The target was peptide deformylase from Nitrosococcus oceani.

Target sequence: MAILNILHYPDPRLRRKAQPVAAVDKSIKKLADDMLETMYQAPGIGLAAVQVNVPKQVVVIDISEDKSSPLVLINPEIVARQGKAESEEGCLSVPEIFEPVTRAAEITVHYLDREGQKQELQTQELLATCIQHELDHLEGKLFIDYFSTLKRQRIRKKAEKRQRLSA

Starting binder sequence: MRVPIEVLMKHIIREIVRAYERKHGIKLDLEEMVEEVYREASRRVAKSARARGLTVDEDFERSFEGPEREELLEEIREVLREKLKEAQ

Folding the sequences together gives this model.
Amino acid sequence: MAILNILHYPDPRLRRKAQPVAAVDKSIKKLADDMLETMYQAPGIGLAAVQVNVPKQVVVIDISEDKSSPLVLINPEIVARQGKAESEEGCLSVPEIFEPVTRAAEITVHYLDREGQKQELQTQELLATCIQHELDHLEGKLFIDYFSTLKRQRIRKKAEKRQRLSA
Amino acid sequence: MRVPIEVLMKHIIREIVRAYERKHGIKLDLEEMVEEVYREASRRVAKSARARGLTVDEDFERSFEGPEREELLEEIREVLREKLKEAQ
């Protein structure tokens, strides 16, 4: 398995809309596995393929305490949302930032698993937050898009400074 | 996605509390119990963290990523049992 390169804000490739996967073939399975390894090493609890420069609708998540419950979501679609909850979020593509974001408290999501089988999941709490966060990436959205203009400007300047220092 | 270690720890504690509810056929004030267990676990970790030159968050992260994970989880279960015994 390979460690993939994670794109960092303000990289414009993070703003692309992901394309549906036509078939869950060997290459998509390899992508999901590489994404899981990349996420674990970062470390993170969720990662979208757009973040690793693949504009396809592939998301990986693992919120378990021992990395024993990987969840692969391919062509995911939230079909129901209920309630609201606020929690602190961070993003592997926007390092060093944790901020509160309001999401639906409970969701129902349809998706294909790693084996290409149709699945439905109703969930709440951290997993619901994580799924909503990652699916935003598939639409070219970042969690900072929910912030005030002033806060976004500060984050942009900080990110540009980081890029110059890491060159 | 990432979250602060506190958010992750509370998620884990919530799952432990729910497992206890199912096992014993009882219903607790879930969020109140999660907060109480997290607070006590943090207090116990603060002693250990100080001995290692770490913050509480750093010590949680170290334990969670290393061989002491099961010890941390068992300590959390013990805290839960103690809180429930006090409520009798």
């Amino acid at each position: 398995m390979a460690i993939l390169n994670i794109l960092h804000y303000p990289d414009p490739r993070l703003r692309r809309k992901a394309q549906p996967v036509a078939a869950v073939d060997k290459s998509i399975k390899k992508l999901a596995d590489d994404m899981l390894e990349t996420m674990y090493q970062a470390p993170g609890i969720g990662l979208a393929a757009v973040q690793v420069n693949v504009p396809k609708q592939v998301v990986v998540i693992d919120i378990s305490e021992d990395k024993s419950s990987p969840l692969v979501l391919i062509n995911p679609e939230i079909v129901a949302r209920q309630g609201k909850a606020e929690s602190e979020e961070g993003c592997l593509s926007v390092p060093e930032i944790f901020e509160p974001v309001t999401r639906a408290a409970e969701i129902t999501v349809h998706y294909l698993d790693r084996e290409g089988q149709k699945q439905e999941l109703q969930t709440q709490e951290l997993l619901a937050t994580c799924i909503q966060h990652e699916l935003d990436h598939l639409e070219g959205k970042l969690f900072i898009d929910y912030f005030s203009t002033l806060k976004r400007q500060r984050i942009r300047k900080k990110a540009e400074k980081r890029q110059r220092l890491s060159a | 996605m990432r979250v602060p270690i506190e958010v992750l720890m509370k998620h884990i504690i919530r799952e432990i509390v729910r497992a206890y509810e199912r096992k014993h056929g009882i219903k607790l004030d879930l969020e109140e119990m999660v907060e109480e267990v997290y607070r006590e676990a943090s207090r116990r970790v603060a002693k250990s963290a100080r001995a290692r030159g770490l913050t509480v968050d750093e010590d949680f992260e170290r334990s969670f990523e290393g061989p002491e994970r099961e010890e941390l989880l068992e300590e959390i279960r013990e805290v839960l049992r103690e809180k429930l015994k006090e409520a009798q």

All structures and binding outcomes described here were predicted by computation rather than measured.

Step 1 made the substitutions M1H and P4V in the binder's N-terminal loop, and together they greatly reduced predicted binding. In the starting design, M1 rested against target I45, E89, T129, C130 and H133, while its backbone hydrogen-bonded to target E134 and to the backbones of I45 and G46. Binder P4 lay against target E88 and F98.

The variant could not be placed reliably on the target, so there were no new contacts to interpret. A polar ring may have been a poor replacement for flexible, hydrophobic methionine, or losing proline may have made the loop too mobile. The starting design remained the running best.

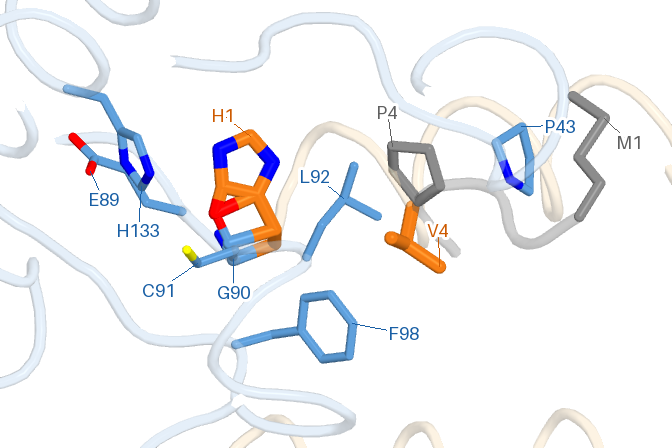
M1H and P4V near target E89, G90, F98 and H133, with the old binder laid onto the new pose, old side chains in gray, new ones in orange and target residues in blue. The close-ups each come from a single predicted structure, whose polar contacts are dashed; the description keeps to bonds found in a majority of the models.

Step 2 evaluated S63I and E65P in the binder's third helix, and the result was predicted to bind about as tightly as the running best. Neither position made a consistent contact with the target before or after. Binder R69 and L73 picked up contacts with the target's own E65, with no evident benefit. Proline often disrupts a helix, but this site seemed to tolerate it. Neither substitution was kept.

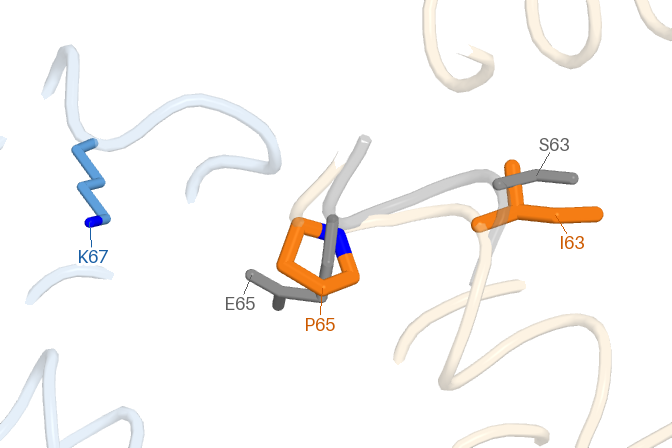
Binder substitutions E65P and S63I, shown with target K67.

In step 3, with M1S and R69Y present, the binder's modelled hold on the target loosened. Serine preserved the backbone hydrogen bonds of binder position 1 and added a hydrogen bond to target E134, but of methionine's packing partners it reached only H133. In the fourth helix, Y69 hydrogen-bonded to the backbone of target E65, where R69 had leaned on target D66. Binder R2 also lost target L92, and binder F64 lost target E65. My inference is that a small polar residue left methionine's space underfilled, although R69Y may have shared the blame. The pair was dropped.

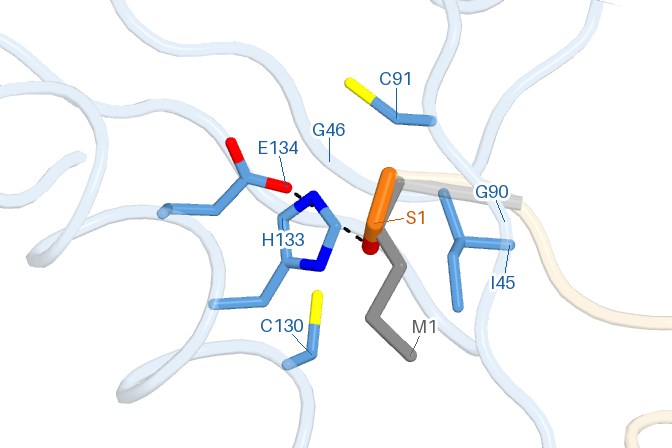
M1S among target I45, G46, C130, H133 and E134.

Compared with the running best, the step 4 binder carrying M1L and R69K showed essentially no change in predicted affinity. Leucine kept the backbone hydrogen bonds and still nestled against target I45, E89, C130 and H133, missing only T129. That suggested a hydrophobic side chain of similar size could stand in for methionine. Binder K69 left target D66 to touch target E65 and hydrogen-bond to its backbone, and binder L73 reached the same residue. The starting design stayed in place.

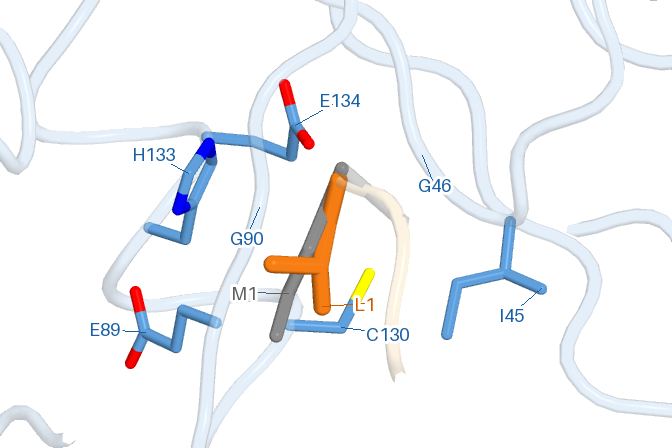
M1L with target I45, E89, C130, H133 and E134.

Step 5 tested M1L with R2I, and the predicted effect on binding was neutral. L1 behaved as in step 4. Binder R2 had formed a backbone-to-backbone hydrogen bond with target G90 and lain against L92 and F98. Isoleucine retained all of this and added packing with target G90 and C91, so arginine's charge was apparently dispensable here.

Elsewhere, binder E65 met target P43, and binder R69 hydrogen-bonded to the backbone of target E65. Binder E15 no longer sat near the like-charged target E125, but binder E70 approached target D66. Neither substitution was carried forward.

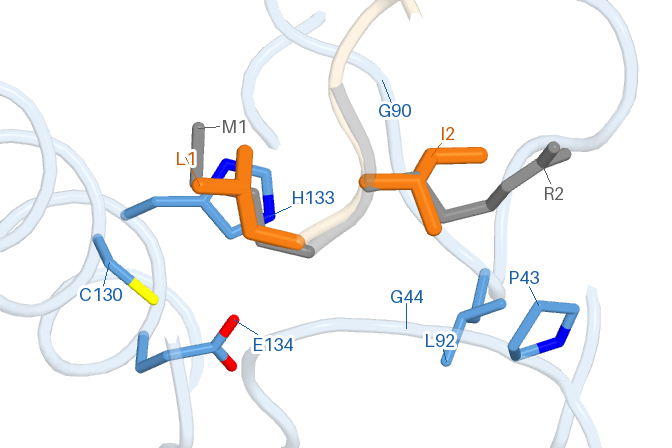
M1L and R2I beside target G90, L92, C130, H133 and E134.

In step 6, R2V and H11Q sharply reduced predicted binding. V2 made the same contacts as the tolerated isoleucine, which pointed suspicion at position 11 in the binder's first helix. H11 had sat against target I63 and L126, whereas glutamine touched target E65 instead. The whole binder shifted: its P4 moved from target E88 and F98 to I45 and L126, and its I12 lost target E65. The histidine ring may have helped seat the helix on that hydrophobic patch, though H11Q was not tested alone. The running best was unchanged.

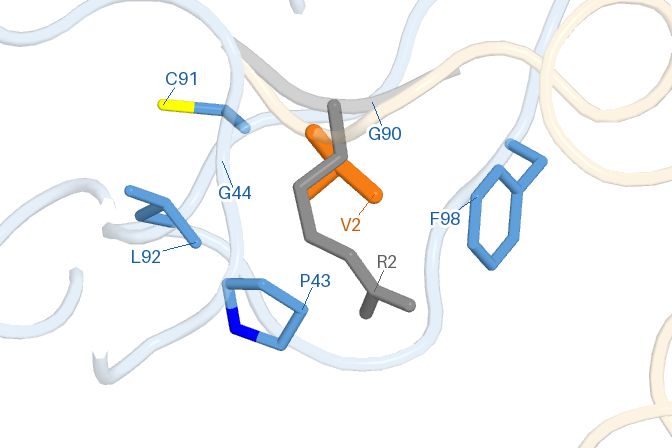
R2V next to target G90, C91, L92 and F98.

Step 7 examined M1Y and P4H, and the resulting design was predicted to be a looser binder than the running best. Tyrosine kept all of methionine's partners and added a hydrogen bond to the backbone of target E88. Binder H4 still touched target F98 but lacked proline's contact with E88. These modest changes did not clearly explain the loss. A bulky ring at position 1 or a less rigid loop without proline could each have contributed, and both substitutions were discarded.

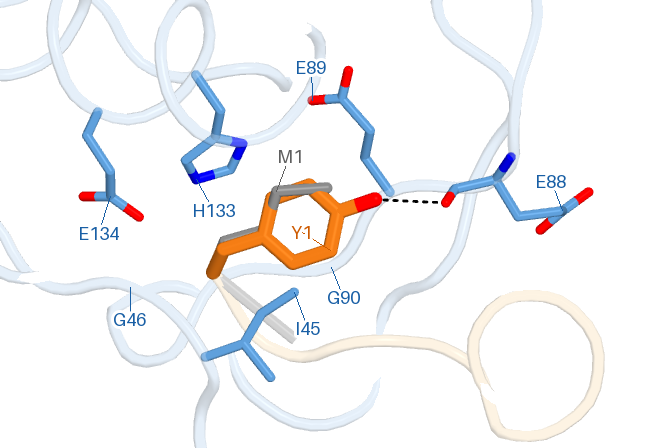
M1Y with target I45, G46, E88, E89, H133 and E134.

Once H11M and L73H were present in step 8, the binder's computed hold loosened greatly. Like glutamine before it, M11 gave up target I63 and L126 for E65. The pose shifted again, separating binder P4 from target E88 and F98, and binder I12 from target E65. In the fourth helix, L73 had only grazed target E65, and H73 made no lasting contact. Position 11 was therefore the likelier cause, and hydrophobicity alone seemed insufficient to replace histidine. The pair was not kept.

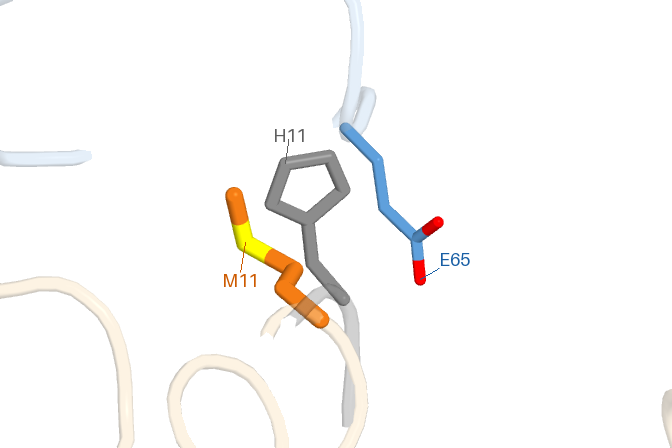
H11M and target E65, with the old binder laid onto the new pose.

Relative to the running best, the step 9 binder carrying V7Q and L8F showed a gain in predicted affinity. Both positions lay in the first helix, where V7 had only brushed target E88 and L126, and L8 had scarcely reached target I63 and L126. The longer, polar Q7 hydrogen-bonded to the backbone of target E88, while the F8 ring settled against target I45, I63 and E65. Binder L73 also gained contact with target E65, and binder E31 was no longer close to the like-charged target E125.

Turning marginal contacts into substantial ones plausibly explained the gain, although the credit could not be divided between the substitutions. This design became the running best.

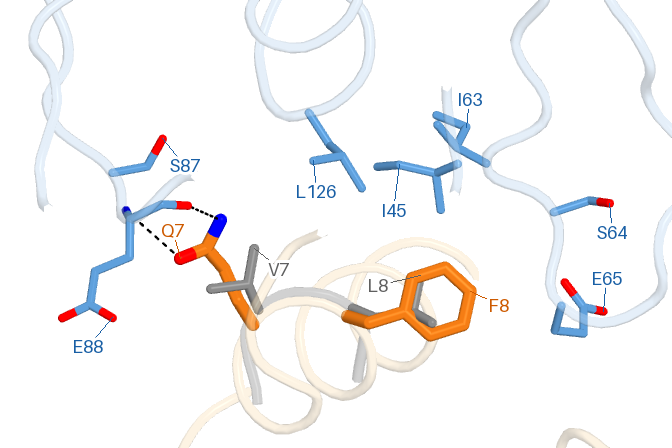
L8F and V7Q facing target I45, I63, E65, E88 and L126.

Step 10 assessed I12V and E70K on that new background, and the prediction came out neutral. At position 12 in the first helix, the smaller valine touched target E65 just as isoleucine had. Position 70 in the fourth helix had no stable target contact with either charge, which may be why the reversal went unrewarded. The step 9 design remained the running best.

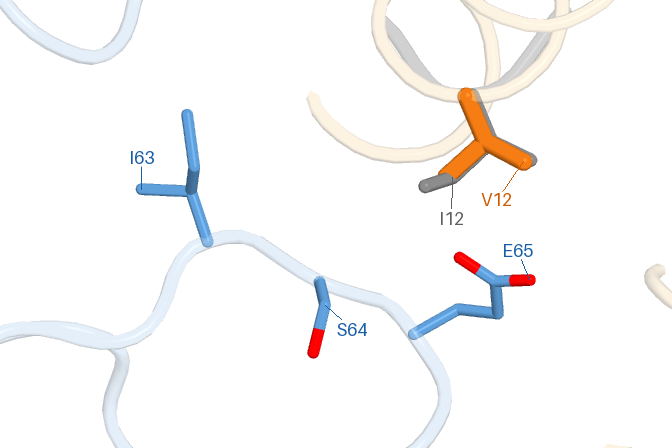
I12V alongside target I63, S64 and E65.

In step 11, D59E and V79I slightly boosted predicted binding. These conservative substitutions sat in the binder's third and fourth helices, respectively, and neither position engaged the target consistently before or after. The contacts did not explain the gain. Glutamate generally suits a helix better than aspartate, so an effect on the binder's own fold was possible, but that is a guess. Both were carried forward.

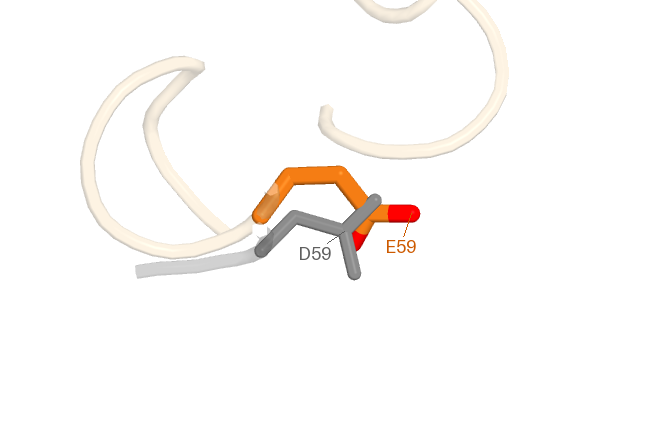
D59E in the binder, with no target residue close enough to be drawn.

Step 12 paired I12V with F64L, giving a slightly tighter predicted binder than the running best. V12 again kept its contact with target E65. In the third helix, F64 had pressed against that same glutamate, whereas L64 hardly reached it, and binder R69 now made contact there. Smaller side chains may have let the helices settle differently around target E65. Since I12V had been part of a neutral pair in step 10, it was tempting to credit F64L, but the background had changed too. Both substitutions entered the running best.

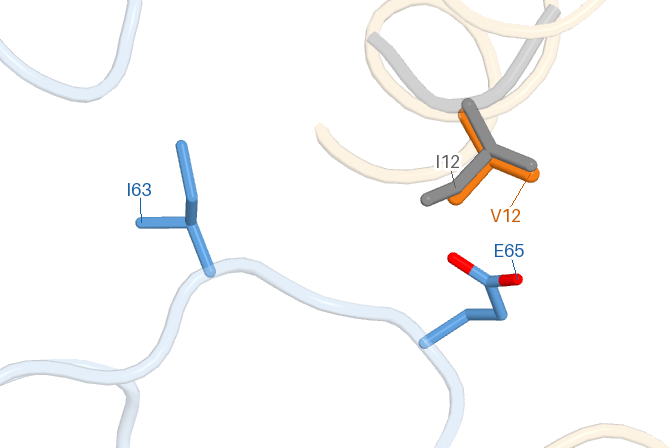
I12V with target I63 and E65.

With R2F and H11V in place in step 13, the binder's predicted grip weakened severely. In the running best, R2 and H11 had their original contacts plus hydrogen bonds to the backbones of target P43 and I63, respectively. Neither new side chain could form hydrogen bonds, and valine offered much less reach than histidine. No trustworthy pose emerged, so the new contacts were unknown. The result agreed with the earlier losses on replacing H11, without clearing phenylalanine at position 2. Both substitutions were rejected.

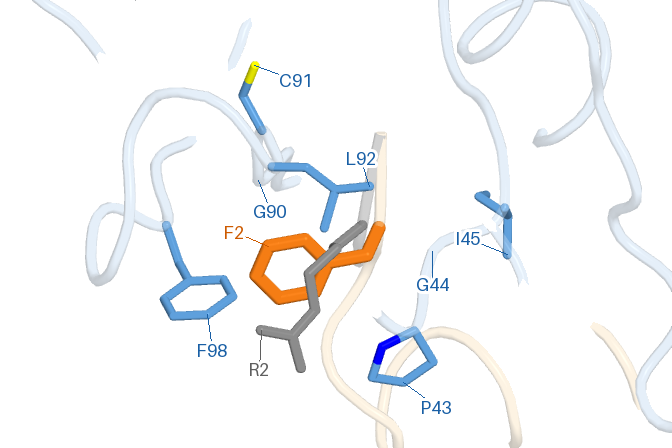
R2F near target P43, G90, C91, L92 and F98.

Against the running best, the step 14 binder carrying M1S and V12Y showed a large loss of predicted affinity. As in step 3, serine gained a hydrogen bond to target E134 but gave up packing with I45, E89, T129 and C130. Binder Y12 lay against target S64 and E65 and hydrogen-bonded to their backbones and that of I63. Meanwhile, binder F8 lost target I63 and E65, and binder H11 lost its hydrogen bond to target I63. Tyrosine may have gained its contacts at its neighbors' expense, adding to the likely cost of serine. Neither was kept.

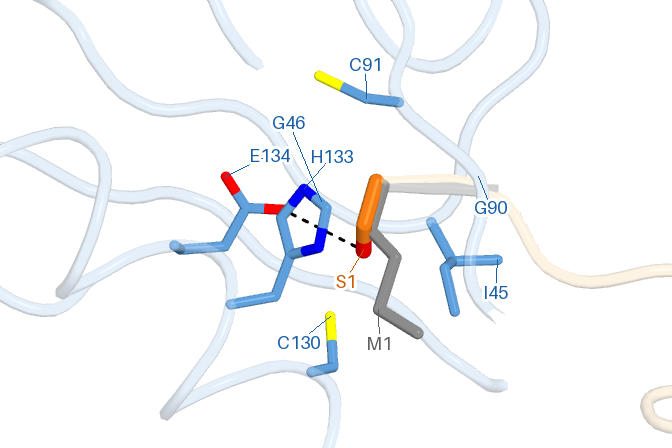
M1S surrounded by target I45, G46, G90, C130, H133 and E134.

The best design overall came from step 12. It carried V7Q, L8F, I12V, D59E, F64L and V79I, and was predicted to bind far better than the start, with a confidently modelled interface.

Final binder sequence: MRVPIEQFMKHVIREIVRAYERKHGIKLDLEEMVEEVYREASRRVAKSARARGLTVDEEFERSLEGPEREELLEEIREILREKLKEAQ

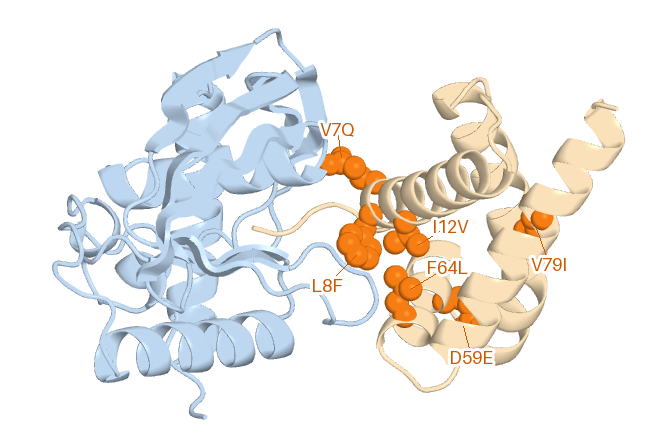
The whole final complex, with the target in pale blue, the binder in pale orange and side chains that differ from the start as orange spheres.

For this target, the predictions favored an interface carried by the binder's N-terminal loop and first helix, with the backbone of the first two residues bonded to target I45, G46, G90 and E134. Binder position 1 suited methionine or leucine, filling the space by target I45, C130 and H133. Position 2 accepted arginine or isoleucine against target L92 and F98, and proline was the safest choice at position 4. Along the helix, the favored set was glutamine at 7 reaching the backbone of target E88, phenylalanine at 8 against target I63 and E65, histidine at 11 on target I63 and L126, and a compact valine or isoleucine at 12. Binder R18 supplied a salt bridge to target E125, though it was never varied.

The predictions argued against serine, histidine or tyrosine at binder position 1, against replacing P4 or especially H11, and against tyrosine at 12, with the caveat that each warning came from paired substitutions. In these models, extra hydrogen bonds did not make up for lost packing around positions 1 and 8.